# Side-chain changes in a nanobody directed at a Porphyromonas DUF4348 protein

The starting design is a nanobody (VHH) modelled against a helix of its target, a DUF4348 domain-containing protein from Porphyromonas. All structures and binding effects described here are computed, and none has been measured.

Target sequence: MRHFLFFGLFLSILFAACNKNNVEEFDLFMKQFNEDLSFQKSRVIFPLKYEGYDIETDSLMLQEIPEEEWEEVDLSWDPSYKTRETDAYDREIIERKDTTIVHFQGVNNGINLEAVFVCKEGKWFLLHLSDRSM

Starting design: QVQLVESGGGLVQAGGSLRLSCAASGSDFSDAIMGWYRQAPGKQRELVAAINSRGSTIYADSVKGRFTLSRDNAKNTVYLQMNSLKPEDTAVYYCNVDDGTDYWGQGTQVTVSS

Structure prediction before any mutation:
């Protein structure tokens, strides 16, 4: 098959994508993301997709948050959050091929928050926030 | 009872080197992130370097290429090799161990004279 002349270019494109061997470790990324607010902003894909309830319509609405409207978030969690007296929640981290989902689920309350991160060129970026809390 | 024992701080001339160590005990820290923060007078505490249980590291931009973080999992000990020290590196350095809960050392002074 003499299309092998394009074979090298195709492999270069594949290796330029999210390279598994050079991907930031998500646990270290999250530590920096939560503790360095300048770094946090640099790792958001703008406009940020945001899903939440609209007060006026009482319905789930997808919005886009532009960079100039960005407000810092805190996605940190430790085991004390699961057992505290008010607004207790658990955290689940779901790792997929090129995405990682951080989900916060309320303990005896309606908290339901989700952050979706994507891997691009070996780096993690926040793509989507969802607040479906009741 | 969790204990973090820091050592290796002191006074050194610019261009010199120091090696900090922090030994953690009192829990199973095999899956923890370990590292160092620093705080100069009048400034906020900042992350210097962190290493996870798999040996992957992150560094503040200001120390990349000069500082090297390593860990010995058998001893629950993290080491910070600080080379090519600058007066701007002068701070109290704090060991951090993060197993989902943050534990902090008492701090060790590093002073870099010009």

Residues are numbered sequentially along each chain, not by an antibody scheme. The binder's CDR2 faces target E25, D27 and L28: R54 forms salt bridges with both acids, S56 hydrogen-bonds to E25, N52 hydrogen-bonds to D27, and N52 and I58 rest against L28. Binder I33, in CDR1, lies across target D27, L28 and K31. CDR3 holds that lysine through a hydrogen bond from N96 and salt bridges from D98 and D102, while framework Y37 contacts it and hydrogen-bonds to target E35.

Each mutant is made from, and compared with, the best design so far, called the incumbent.

## N52F and D98Q

Phenylalanine replaces N52, which contacts target D27 and L28, and glutamine replaces D98, which pairs with target K31. According to the prediction, these changes make the binder worse at holding the target. It adopts a different pose, with F52 against target L62 and H128, and Q98 touching target L127 and hydrogen-bonding to K49. Losing two polar anchors probably makes the original site less attractive. The starting design stays.

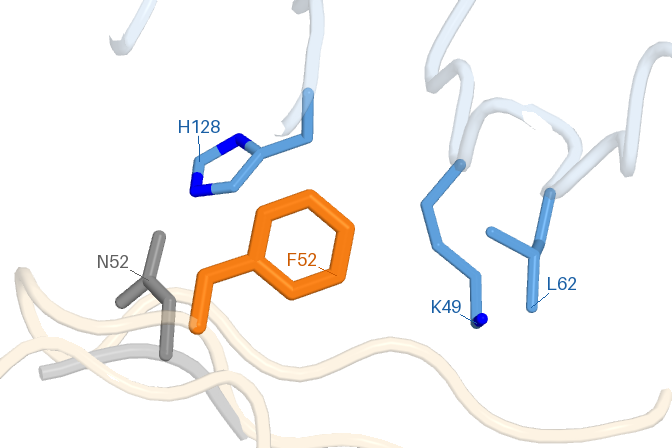
N52F near target K49, L62 and H128, with the old binder laid onto the new pose (old side chain gray, new orange, target residues blue). The close-ups each come from a single predicted structure, whose polar contacts are dashed; the text goes by what most predictions agree on, which may be fewer bonds.

## I58R and N96Y

I58, which rests on target L28, becomes arginine, and N96, a partner of target K31, becomes tyrosine. The resulting complex is likely far looser than the incumbent's. No reliable pose emerges, so the cause is conjectural: a charge may suit the leucine poorly, or a ring may crowd the lysine.

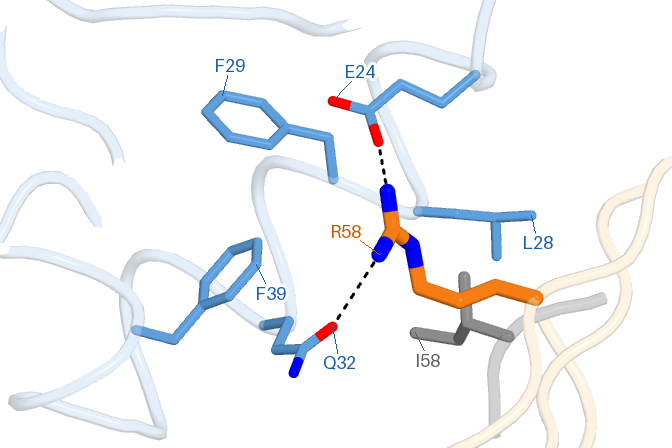
Binder I58R with target E24, L28, F29, Q32 and F39.

## I33L and N96L

Leucine replaces both I33, which spans target D27, L28 and K31, and N96, which hydrogen-bonds to that lysine. In silico, affinity declines sharply relative to the incumbent. The binder cannot be placed with confidence. Leucine's side chain cannot hydrogen-bond at 96, and its branching may fit poorly at 33.

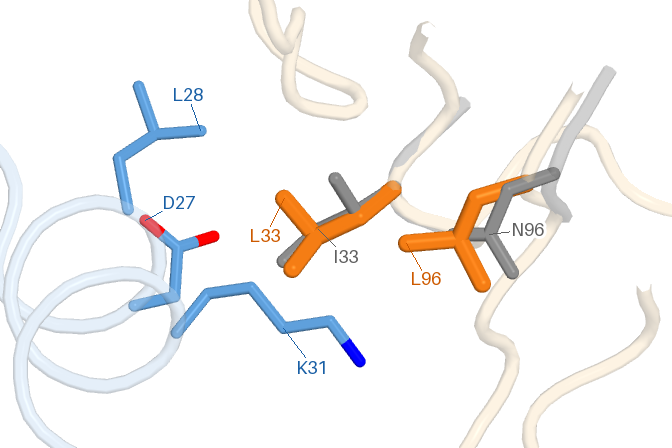
Binder I33L and N96L with target D27, L28 and K31.

## A50I and T101Y

This mutant enlarges two peripheral residues: A50 in CDR2 only grazes target L28 and K31, as T101 in CDR3 does target D78 and P79. With this pair, predicted binding gets much better. I50 now packs against target L28 and K31, while Y101 only brushes target D78. Binder D98 also settles against the lysine, though near the like charge of target E35. Isoleucine plausibly fills a gap beside the leucine and the lysine's hydrocarbon stem, but neither change is tested alone. Both are carried forward in the new incumbent.

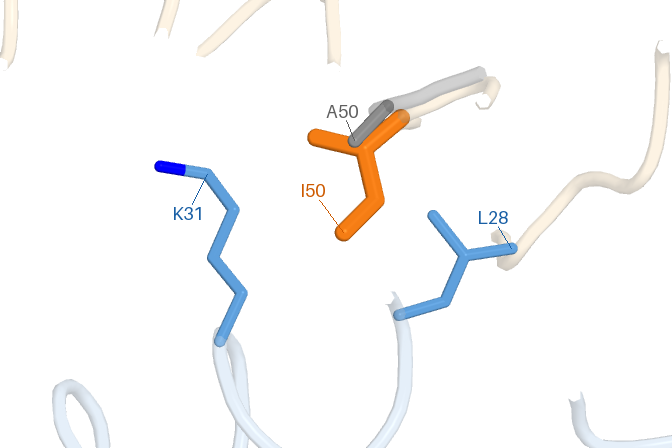
Binder A50I with target L28 and K31.

## I50A and D98W

I50, seated on target L28 and K31, reverts to alanine, and D98, salt-bridged to target K31, becomes tryptophan. Given these changes, modelled binding drops steeply. A50 scarcely reaches the leucine, W98 scarcely reaches the lysine, and binder N52 loses a hydrogen bond it makes to target E25 in the incumbent. The loss of both packing and charge pairing is the likely cause.

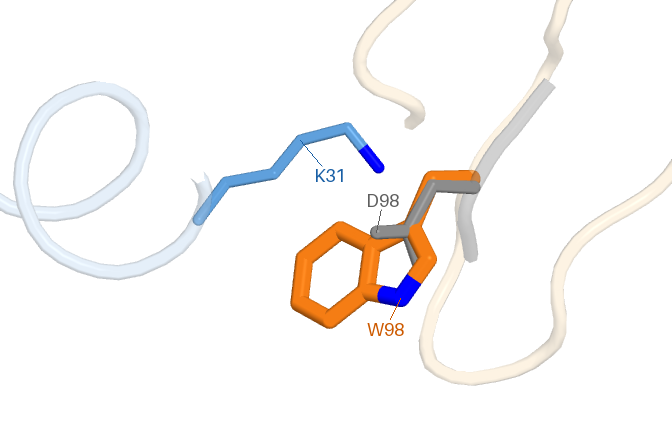
Binder D98W with target K31.

## I51V and Y101P

Valine replaces I51, in marginal contact with target L28, and proline replaces Y101, in marginal contact with target D78. The prediction is that this mutant holds the target less well. V51 remains marginal, whereas P101 packs against target D78 and binder N52 against target D27. These added contacts do not explain the decline, although proline may constrain CDR3 unfavorably.

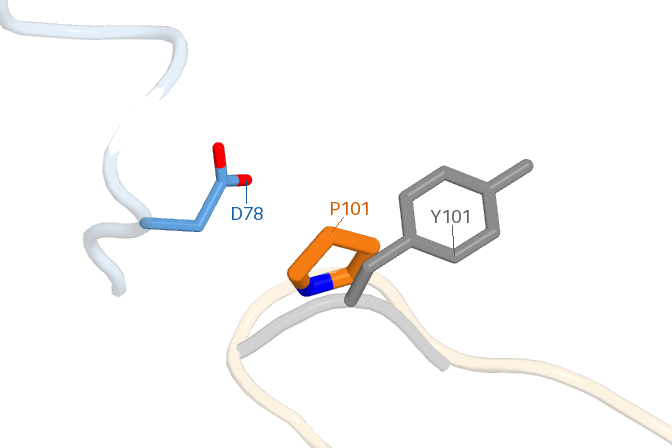
Binder Y101P with target D78.

## I33F and N52D

I33, over target D27, L28 and K31, becomes phenylalanine, and N52, hydrogen-bonded to target E25 and D27, becomes aspartate. The complex is expected to be much looser than the incumbent's. Its geometry is uncertain, but aspartate would put a negative charge beside two acids, and the ring may be too bulky for position 33.

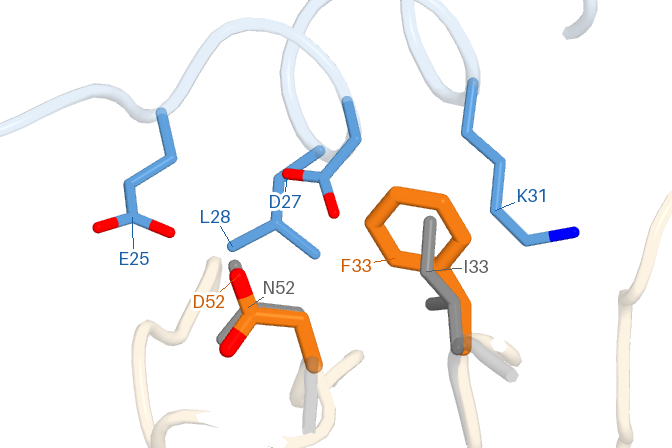
I33F and N52D laid onto the earlier design's pose, with target E25, D27, L28 and K31.

## I51V and G100E

I51, at the fringe of target L28, again becomes valine, while glutamate replaces G100, which skims target W77 and D78. Computed affinity improves over the incumbent. V51 stays at the fringe, but E100 and Y101 both pack against target P79. Binder N52 also gains packing with target D27, and I58 with target Q32. Replacing a flexible glycine may steady CDR3 against the target loop, though a contribution from valine cannot be excluded. Both changes enter the incumbent.

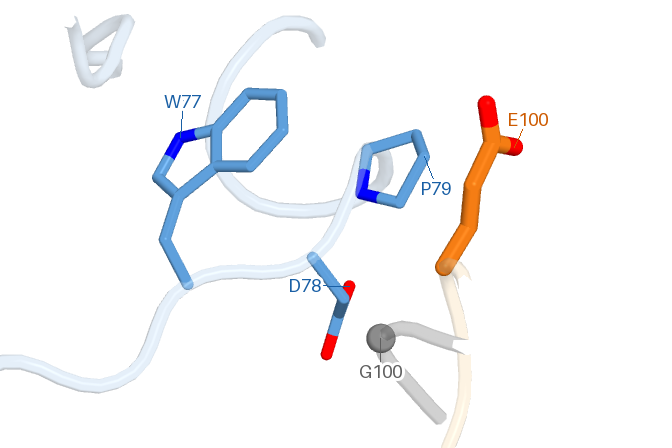
Binder G100E with target W77, D78 and P79.

## N52H and D98E

Histidine replaces N52, which bonds to target E25 and D27, and glutamate lengthens D98, a partner of target K31. Here predicted binding gets much worse, and no dependable pose is found. Since position 98 keeps its charge, the fault may be geometric, lying in the ring's bulk or the acid's longer reach.

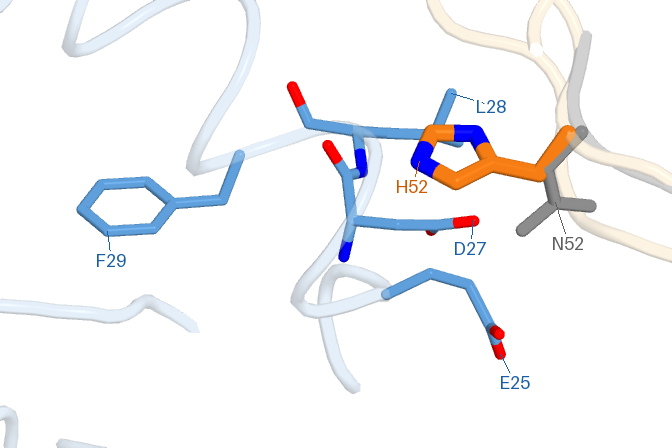
N52H laid onto the earlier design's pose, with target E25, D27, L28 and F29.

## N52H and E100N

The same histidine replaces N52 beside target E25, D27 and L28, while E100, on target P79, becomes asparagine. Modelled binding falls far below the incumbent's. Again the binder has no trustworthy placement. Histidine is common to both mutants and is the natural suspect, although it is never tested alone.

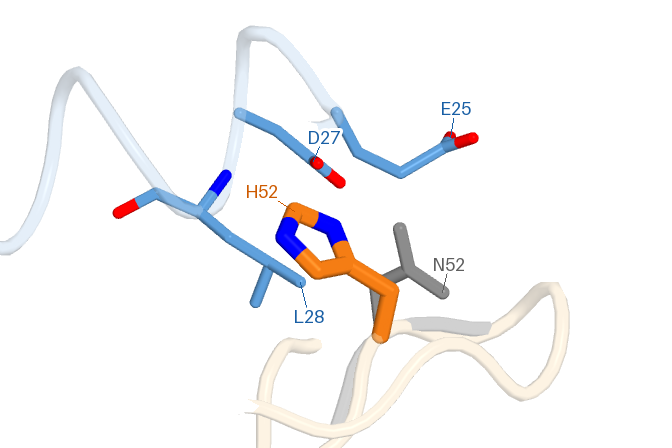
N52H laid onto the earlier design's pose, with target E25, D27 and L28.

## M34L and D98W

M34, a CDR1 residue without consistent target contact, becomes leucine, and D98, paired with target K31, becomes tryptophan. According to the prediction, the binder's hold weakens greatly. L34 likewise makes no lasting contact, and W98 lies against the lysine without a salt bridge. Packing seems a poor substitute for charge here, though L34 could also disturb the nanobody's core.

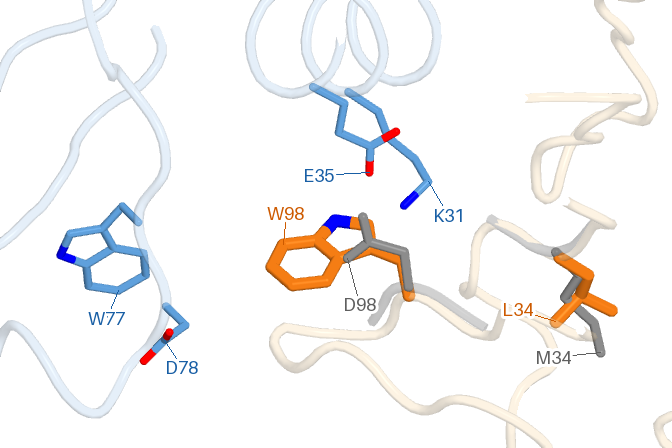
Binder D98W and M34L with target K31, E35, W77 and D78.

## R54H and I58L

R54, salt-bridged to target E25 and D27, becomes histidine, and I58, against target L28 and Q32, becomes leucine. This complex is likely looser than the incumbent's. L58 preserves both contacts, but H54 hardly reaches target E25. The lost salt bridges are the probable cause, as histidine is shorter than arginine and mostly uncharged.

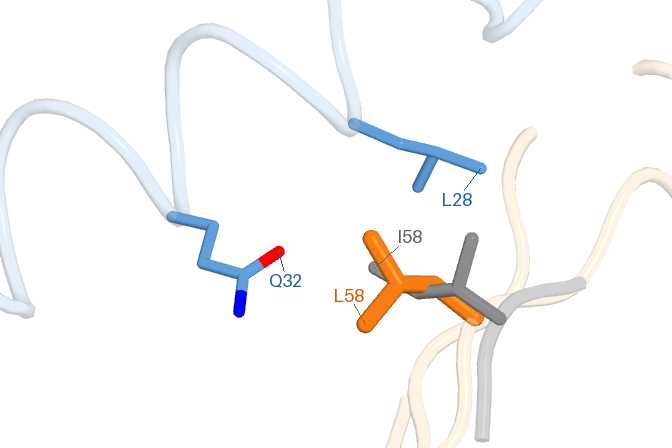
Binder I58L with target L28 and Q32.

## I33K and E100Y

Lysine replaces I33, which covers target D27, L28 and K31, and tyrosine replaces E100, next to target P79. In silico, affinity declines steeply. No pose is certain enough to supply contacts, but K33 would bring a positive charge to a nonpolar contact beside the target's own lysine, which may be costly.

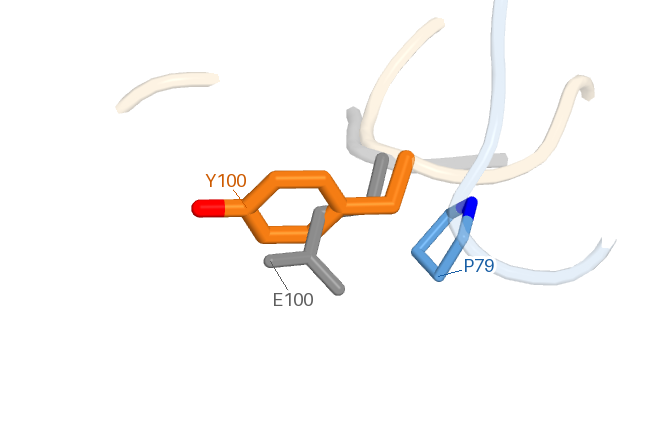
E100Y laid onto the earlier design's pose, with target P79.

## I33P and I58Y

The two isoleucines I33 and I58, which both touch target L28, become proline and tyrosine respectively. With these changes, computed binding gets far worse. The binder's position is unresolved. Proline may distort CDR1, and tyrosine may overfill the space by target L28 and Q32.

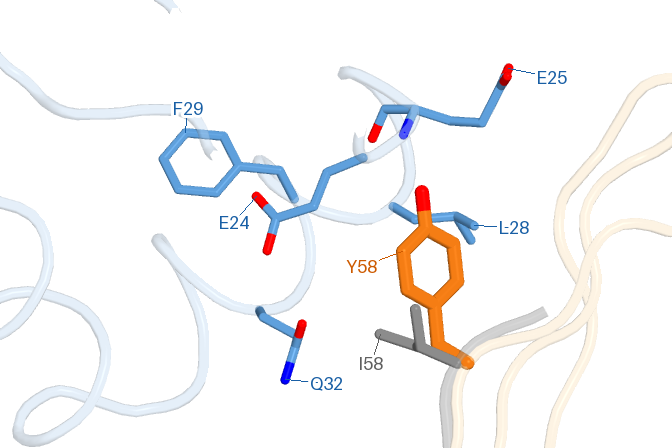
I58Y laid onto the earlier design's pose, with target E24, E25, L28, F29 and Q32.

## N96Q and E100Y

N96, hydrogen-bonded to target K31, lengthens to glutamine, and E100, on target P79, becomes tyrosine. Predicted binding drops. Q96 keeps the hydrogen bond and Y100 spreads over target W77, D78 and P79, but binder Y37 loses its packing with target K31 and E35. The larger residues may gain contact with the loop at the expense of seating on the helix.

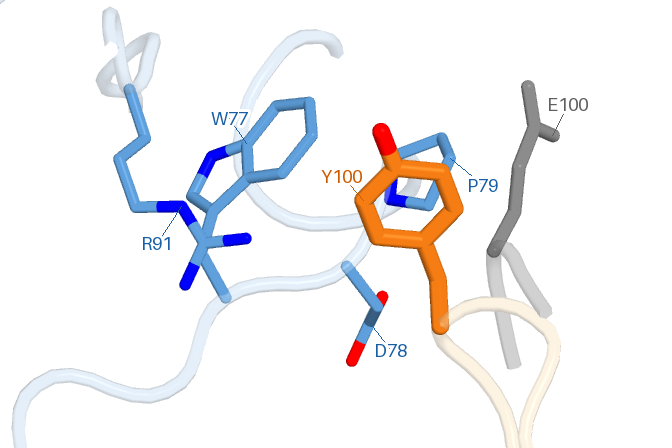
Binder E100Y with target W77, D78, P79 and R91.

## V51L and N52S

Leucine replaces V51, which grazes target L28, and serine replaces N52, which bonds to target E25 and D27. The mutant is predicted to be far worse at holding the target. L51 remains peripheral, and S52 keeps target E25 and L28 but loses D27. Binder R54 gains packing and S56 a hydrogen bond at target E25, which suggests that extra contact there cannot make up for the loss at D27.

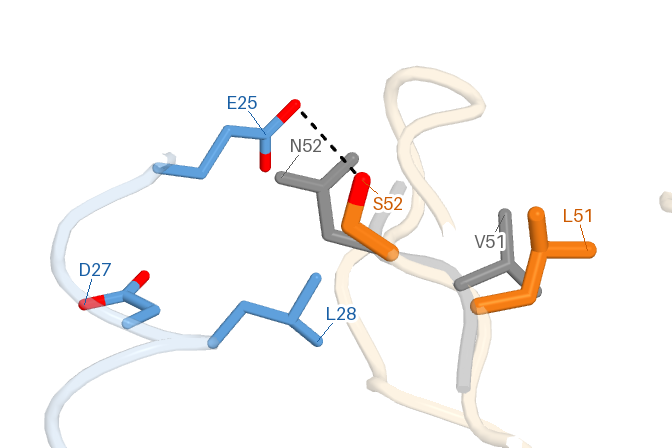
Binder N52S and V51L with target E25, D27 and L28.

## I33D and R54N

I33, lying on target D27, L28 and K31, becomes aspartate, and R54, paired with target E25 and D27, becomes asparagine. The complex is expected to be far looser than the incumbent's, and it has no well-defined pose. Adding an acid and removing a base probably both work against binding near the two target carboxylates.

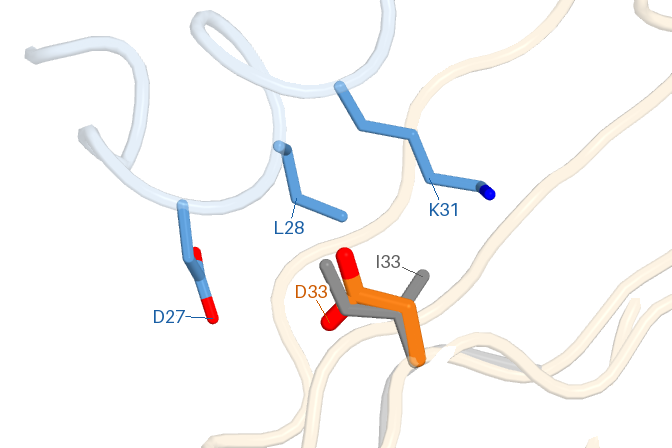
I33D laid onto the earlier design's pose, with target D27, L28 and K31.

## N52M and S56Y

Methionine replaces N52, the hydrogen-bond partner of target E25 and D27, and tyrosine replaces S56, which rests on target E25. Computed affinity declines greatly. The binder shifts to another surface, with M52 against target T99 and V116, and Y56 against target V116 and H128. These larger, more hydrophobic side chains presumably suit the acidic patch poorly. The incumbent stays.

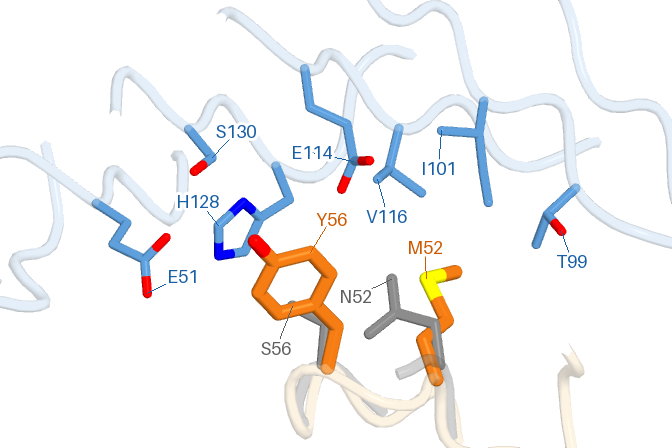
N52M and S56Y near target E51, T99, I101, E114, V116, H128 and S130, with the old binder laid onto the new pose.

## The design bearing A50I, I51V, G100E and T101Y

The best design overall carries these four changes. Its interface is modelled with confidence, and it is predicted to bind far better than the starting design.

Final design: QVQLVESGGGLVQAGGSLRLSCAASGSDFSDAIMGWYRQAPGKQRELVAIVNSRGSTIYADSVKGRFTLSRDNAKNTVYLQMNSLKPEDTAVYYCNVDDEYDYWGQGTQVTVSS

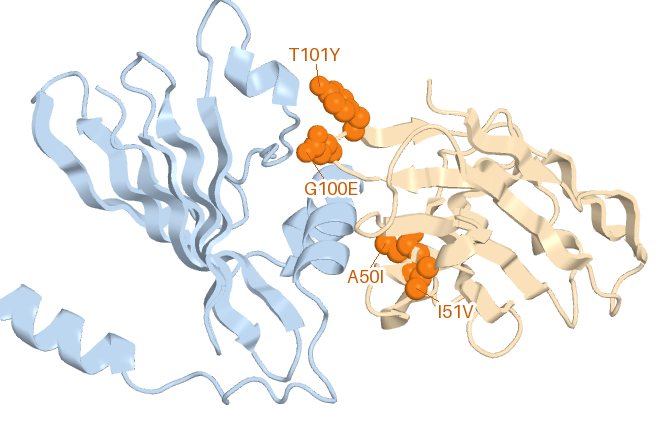
The whole final complex, with the target pale blue, the binder pale orange and the side chains that differ from the start as orange spheres.

The predictions favor a binder that surrounds target L28 and the stem of K31 with medium-sized aliphatic side chains, here isoleucines at 33, 50 and 58, while Y37 stays seated against target K31 and E35. On either side of this nonpolar center, they favor matched polar groups. Target E25 and D27 are best served by asparagine at binder 52 and arginine at 54, and target K31 by asparagine at binder 96 and aspartates at 98 and 102. At the edge, binder E100 and Y101 add packing against target P79, while binder V51 has little direct contact.

The predictions disfavor every mutant that replaces binder I33, N52, R54, I58, N96 or D98, even conservatively, although paired changes prevent firm blame on any one substitution. The things to avoid appear to be charges or rings at the central isoleucines, proline at 33 or 101, lost salt bridges, and added bulk that gains peripheral contact while loosening the fit on the helix.